# A nanobody against a DUF1311 protein, mutation by mutation

Our starting design is a 118-residue nanobody modelled against a DUF1311 domain-containing protein from Sphingomonas paeninsulae. Every structure and binding outcome here is computed rather than measured.

Target: MIALLIMAAAATCADATTQLEMTMCAGNDAARADVNINRQWSVTYGVMKKRDGSDKTRGGGPGYAPTLLAAQRAWLQFRDKQCVVEGLEYSGGSMQPMIIASCRARMTDMRTKQLAKLVESK

Starting binder: QVQLVESGGGLVQAGGSLRLSCAASGSTSSTNTMGWYRQAPGKQRDFLAVIARSGKTSYADSVKGRFTISRDNAKNTAYLQMNSLKVEDTAVYYCAAFIYLPYMTLYWGQGTQVTVSS

The two are predicted to dock like this:
């Protein structure tokens, strides 16, 4: 149905020649990045909760998990506002949604790497 | 990182022709869609034509039949042949490249002035 047609069009992004196709390709990148960060978030946040449960050295203040959650919420706000800024160069034009989506994909993948590093073995 | 350098702009009489070139350099060995846009003073940047590495093209209705986009993949160069030029074609012409990996990324050239006199 429509979802299958959209996925087939996205698979041909190297041959995109219309603004609609290019914007859909950028949107697919952002959607992929969202899936990836949500998966990494579950892992990283879970590790942080386990650290809180086993860490008896902290005197009752916020632990790893609440601190990380606050950082993630601040990062989400930052990402969305930064990508609006990047889109403003194309305000009112058909490229604006494409630029915003590409920015979201890039910043989200960068954050996924940061989240992975927090639980990376040394 | 991609750099685009346009050439071929200049002054031409109405009804004349110009051929613009855009040479891409840097990390552009993969298939890219390249295109041409233009911007007249006080106006938004307008789409003219794009060409995928496969040779598939798309044109704005306003230039169909007058402008032809082509590319030489070995030289990483796109061309815009502009025939039957009109005074309203006067603008700065920009080359664009759309790189697909890891993200759809848009690169612009510096622009080349085309002036059509009556």
């Amino acid at each position: 149905m429509i979802a299958l047609l959209i996925m087939a069009a996205a698979a041909t992004c190297a041959d995109a020649t219309t603004q609609l196709e290019m914007t859909m390709c950028a949107g697919n990148d952002a959607a992929r990045a969202d899936v990836n960060i949500n998966r990494q978030w579950s892992v990283t946040y879970g590790v942080m909760k386990k650290r809180d449960g086993s860490d008896k050295t902290r005197g009752g203040g916020p632990g790893y998990a609440p601190t990380l959650l606050a950082a993630q919420r601040a990062w989400l706000q930052f990402r969305d506002k930064q990508c609006v800024v990047e889109g403003l160069e194309y305000s009112g034009g058909s490229m604006q949604p494409m630029i915003i989506a590409s920015c979201r994909a890039r910043m989200t993948d960068m954050r996924t790497k940061q989240l992975a590093k927090l639980v990376e073995s040394k | 990182q991609v750099q685009l350098v346009e050439s071929g702009g200049g002054l031409v009489q109405a009804g004349g022709s110009l051929r613009l070139s855009c040479a891409a350099s840097g990390s552009t060995s993969s298939t890219n869609t390249m295109g041409w846009y233009r911007q007249a003073p006080g106006k938004q940047r307008d789409f003219l034509a794009v060409i995928a590495r496969s040779g598939k093209t798309s044109y704005a209705d306003s230039v169909k039949g007058r402008f032809t986009i082509s590319r030489d993949n070995a030289k990483n160069t796109a061309y815009l042949q502009m025939n039957s030029l009109k005074v309203e074609d006067t603008a700065v012409y920009y080359c664009a490249a759309f790189i697909y990996l890891p993200y759809m990324t848009l690169y612009w050239g510096q622009g080349t002035q085309v002036t059509v006199s009556s």

Numbering is sequential along each chain, without an antibody scheme. The binder's CDR1 and CDR2 sit against the target's stretch from Asp15 to Glu21. CDR3 lies across the target's helices, covering Met22, Met95 and Met98, while framework residues Tyr37 and Trp108 also pack on target Met95. Each design is compared with the parent, the best design so far.

## 1. L106F

Leu106 in CDR3 packs against target Tyr90, Met95, Met98 and Ile99. L106F renders the binder less sticky in the prediction. Phenylalanine loses Met98, perhaps because a flat ring fits this hydrophobic patch less well than a branched chain.

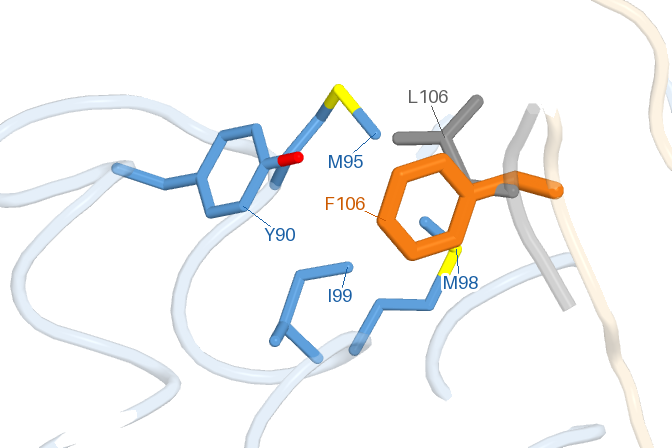
L106F with target Tyr90, Met95, Met98 and Ile99, with the old side chain gray, the new one orange and target residues blue. Dashes in these pictures mark polar contacts in a single prediction; only those that persist from model to model count as bonds in the text.

## 2. Y103E

Next, CDR3's Tyr103 becomes glutamate. The tyrosine lies on target Ala105, Arg106 and Asp109, hydrogen-bonding to the last. Predicted binding declines sharply, and no reliable pose emerges. Losing the ring and placing an acid near Asp109 could both contribute.

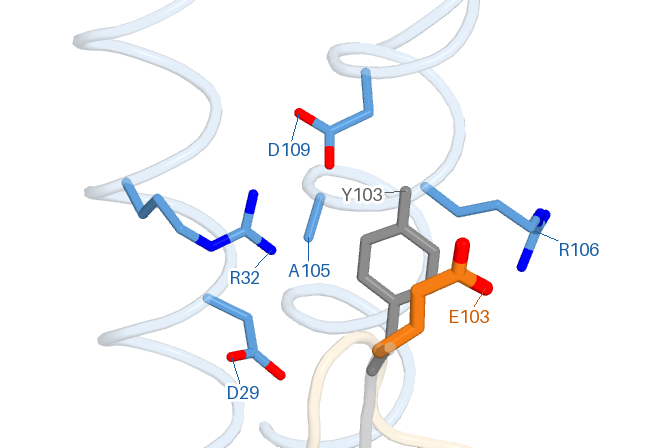
Y103E laid onto the parent's pose, with target Ala105, Arg106 and Asp109.

## 3. T33W

Thr33 in CDR1 hydrogen-bonds to the backbone of target Ala16. Carrying T33W, the binder is predicted to bind far worse than the parent, and cannot be placed with confidence. Tryptophan removes the hydroxyl and is probably too bulky here.

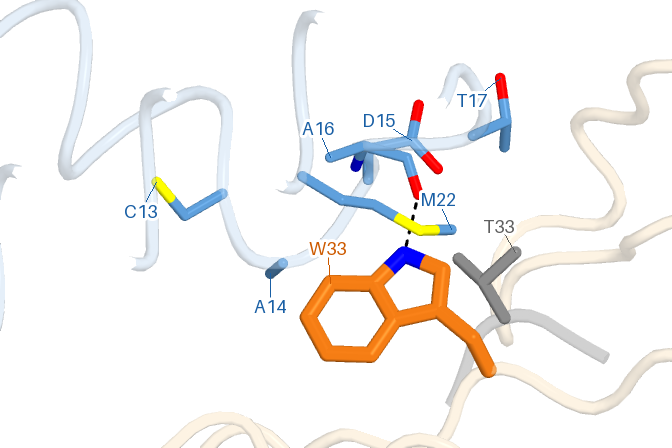
T33W with target Asp15, Ala16, Thr17 and Met22.

## 4. Y103K

Lysine now replaces the binder's Tyr103, the ring resting on target Ala105, Arg106 and Asp109. The computed verdict is greatly reduced binding, again without a trustworthy pose. Since both charges fare badly, the loss of tyrosine's packing is the likelier common cause.

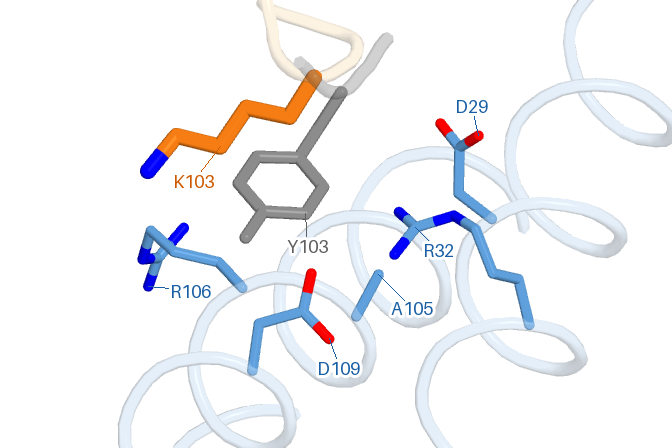
Y103K laid onto the parent's pose, with target Ala105, Arg106 and Asp109.

## 5. Y100L

Tyr100 in CDR3 packs only on target Cys13. For Y100L, the predicted effect is strongly unfavorable. Leucine still touches Cys13, though binder Phe98 loses target Met95. These small shifts do not explain so large a drop.

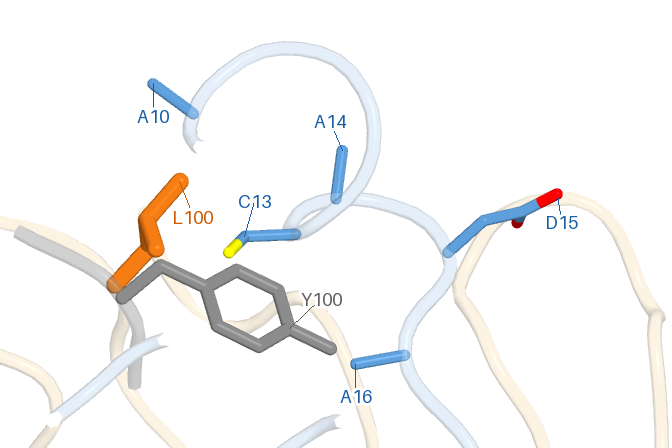
Y100L with target Cys13, Ala14 and Ala16.

## 6. K56R

Lys56 in CDR2 packs on target Asp15 and Thr17 and forms a salt bridge with Glu21. K56R leaves the modelled binder about as sticky as before. Arginine pairs with both acids and hydrogen-bonds to the Asp15 backbone, so either positive side chain seems adequate. The parent keeps lysine.

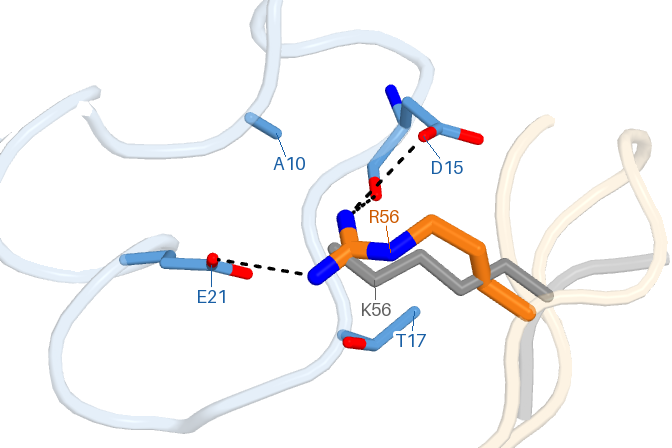
K56R with target Asp15, Thr17 and Glu21.

## 7. M104W

Met104 in CDR3 becomes tryptophan. The methionine packs on target Met22, Ala26 and Met98, and its backbone hydrogen-bonds to target Asp29 and Ser102. Predicted binding improves.

Tryptophan gives up those bonds and Ala26, but packs on Ala16, Met22 and Met98 and hydrogen-bonds to the Met22 backbone. In CDR1, Asn32 gains a bond to the target's Ala14 backbone, and Thr33 reaches Met22. The indole probably suits this site by combining a broad nonpolar face with a hydrogen-bond donor. This design becomes the parent.

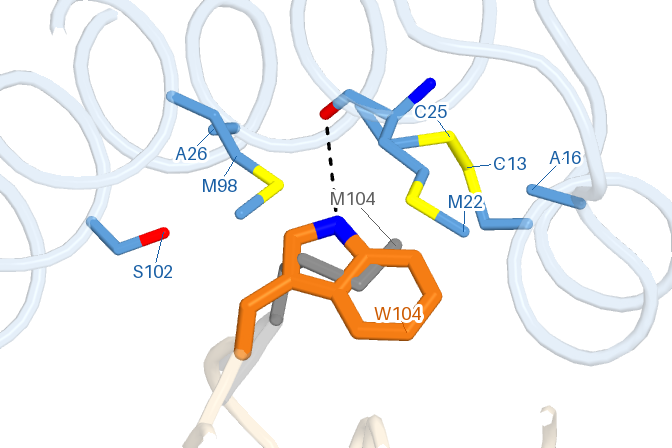
M104W with target Ala16, Met22, Ala26 and Met98.

## 8. L106F

In the new parent, binder Leu106 still touches target Tyr90, Met95, Met98 and Ile99. Carrying L106F, this version is expected to bind far worse. The ring now loses Tyr90, while binder Thr33 and Phe98 lose target Met22 and Met98, respectively. Poor shape fit could explain the result in both backgrounds.

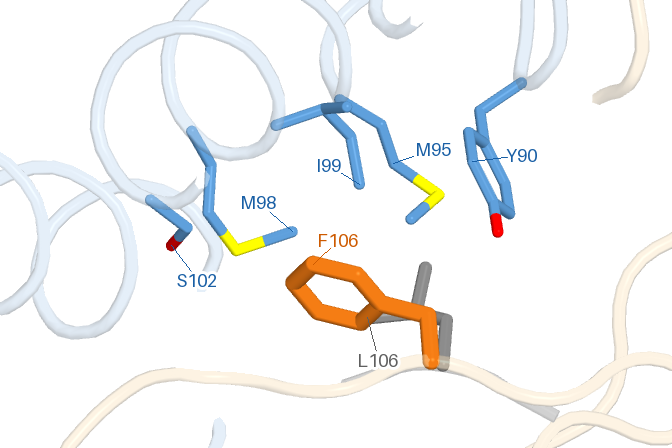
L106F with target Tyr90, Met95, Met98 and Ile99.

## 9. Y100F

Binder Tyr100 now packs on target Cys13 and Asp29 and hydrogen-bonds to the aspartate. The verdict on Y100F is much weaker predicted binding. Phenylalanine only grazes Cys13, binder Trp104 shifts, and the new CDR1 contacts vanish. Only a hydroxyl has been removed, which suggests that it anchors the ring.

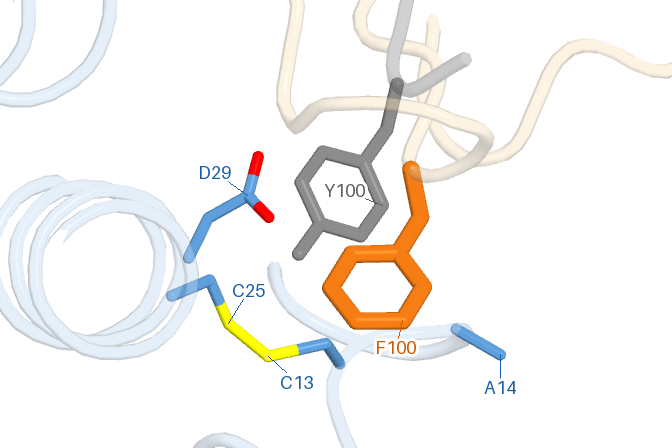
Y100F with target Cys13, Cys25 and Asp29.

## 10. S58R

Ser58 in CDR2 rests against target Thr17. For S58R, the computed call is favorable. Arginine packs on Thr17 and Thr18 and hydrogen-bonds to the Thr17 backbone. Its longer reach along this polar loop apparently outweighs binder Leu106 losing target Met98 and Ile99. S58R joins M104W in the parent.

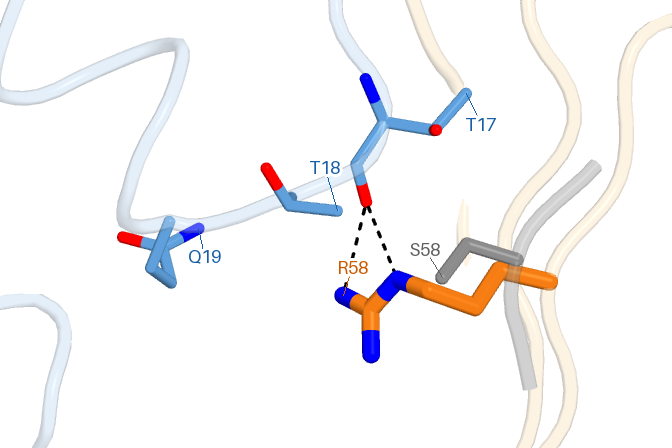
S58R with target Thr17, Thr18 and Gln19.

## 11. V50T

Val50 in CDR2 also packs on target Thr17. V50T makes the binder no more or less sticky in the model. Threonine keeps the packing and hydrogen-bonds to the Thr17 backbone, but binder Arg58 loses its own bond there, and Ser54 loses one to target Asp15. This looks like an even trade, and valine stays.

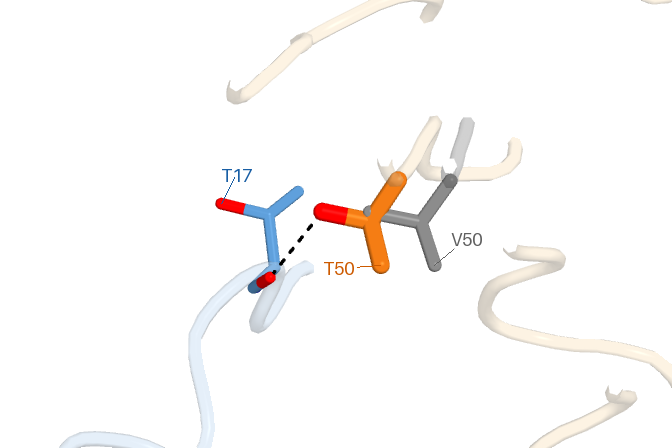
V50T with target Thr17.

## 12. F98Y

A hydroxyl is added to CDR3's Phe98, which sits on target Met22, Met95 and Met98. The predicted outcome is a decline. Tyrosine gains Ala16 and a bond to the Met22 backbone but leaves Met95, while binder Tyr100 loses target Cys13 and its hydrogen bond to Asp29. Accommodating the hydroxyl may displace more useful contacts.

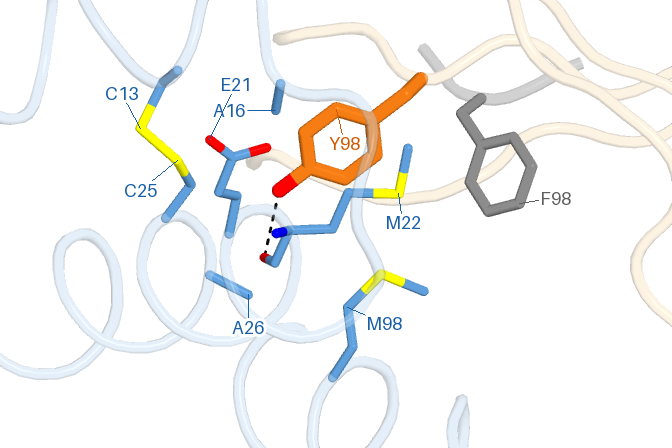
F98Y with target Ala16, Met22 and Met98.

## 13. T33K

Binder Thr33 now touches target Met22 as well as bonding to the Ala16 backbone. With T33K, the binder is predicted to bind far worse than the parent. Lysine bonds to the backbones of Ala14 and Ala16, but binder Asn32, Ser54 and Trp104 lose contacts with this same stretch. As with tryptophan, a larger side chain seems to crowd the site.

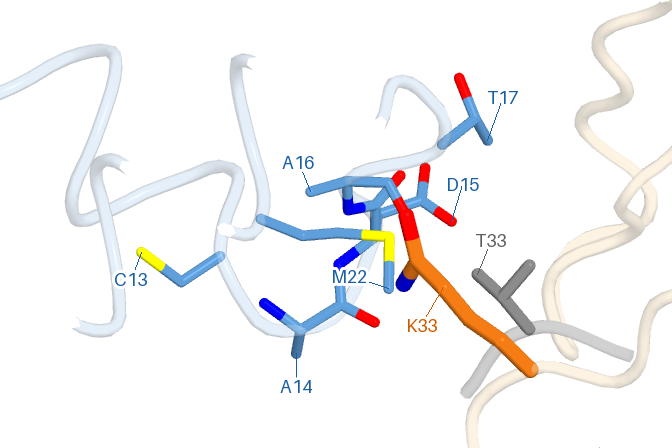
T33K with target Ala14, Asp15, Ala16 and Met22.

## 14. P102S

Pro102 in CDR3 just brushes target Asp29. The modelled verdict on P102S is improved binding. The serine's backbone hydrogen-bonds to target Arg32, and binder Trp104 gains target Ala26, although Tyr103 lets go of target Asp109. Releasing proline's constraint may let the loop settle better. P102S is carried forward.

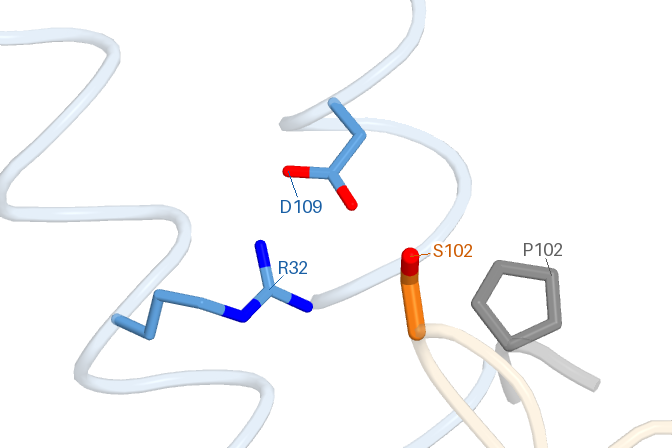
P102S with target Arg32 and Asp109.

## 15. Y100D

Binder Tyr100 now packs on target Cys13, Cys25 and Asp29, still hydrogen-bonding to Asp29. For Y100D, the prediction is strongly unfavorable. Aspartate hardly reaches Asp29, and new CDR2 bonds to the target's Ala14 backbone do not compensate. Lost packing probably hurts, perhaps along with repulsion between the acids.

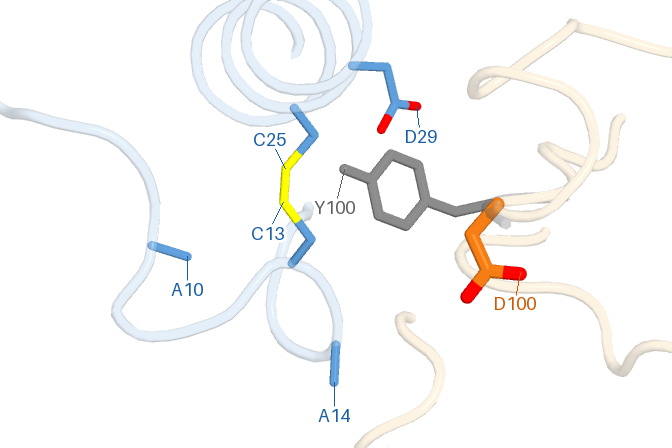
Y100D with target Cys13, Cys25 and Asp29.

## 16. Y100F

The same tyrosine, against target Cys13, Cys25 and Asp29, now loses only its hydroxyl. Y100F renders the modelled binder far less sticky. Phenylalanine makes only glancing contact with Asp29, and binder Asn32 again loses its bond to target Ala14. Taken with leucine and aspartate, this suggests the position needs both ring and hydroxyl.

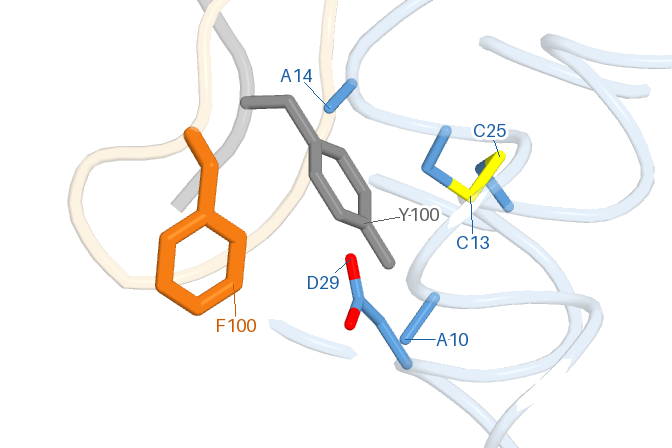
Y100F with target Cys13, Cys25 and Asp29.

## What the target wants

The best design carries S58R+P102S+M104W. It is predicted to bind far better than the start, with a confidently modelled interface.

Final binder: QVQLVESGGGLVQAGGSLRLSCAASGSTSSTNTMGWYRQAPGKQRDFLAVIARSGKTRYADSVKGRFTISRDNAKNTAYLQMNSLKVEDTAVYYCAAFIYLSYWTLYWGQGTQVTVSS

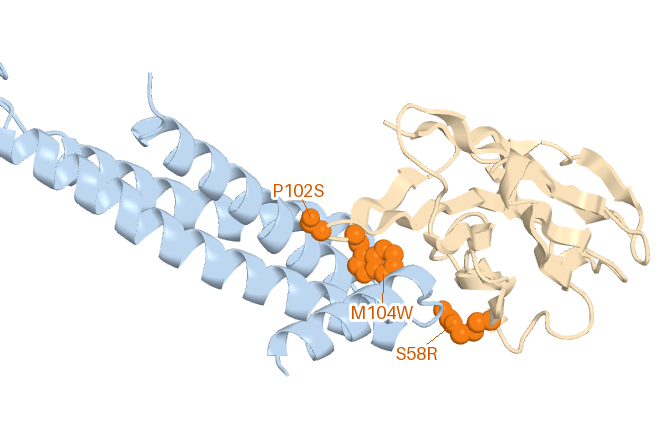
The whole final complex, with the target pale blue, the binder pale orange and the side chains changed from the start as orange spheres.

The predictions favor a hydrophobic CDR3 core over the target's Met22, Met95 and Met98: phenylalanine at binder position 98, tryptophan at 104 and leucine at 106. Around it, they favor tyrosine at 100 to reach target Asp29, tyrosine at 103 to cover target Ala105 and Arg106, and serine over proline at 102.

Along the target's Ala14 to Thr18 stretch, they favor a small threonine at binder position 33 and a long, hydrogen-bonding arginine at 58. Position 56 accepts lysine or arginine, and 50 accepts valine or threonine.

They argue against bulk at binder position 33, charge at 103, an added hydroxyl at 98, phenylalanine at 106 and giving up tyrosine at 100. An extra hydrogen bond is no guarantee of a predicted gain, particularly when neighboring residues lose theirs.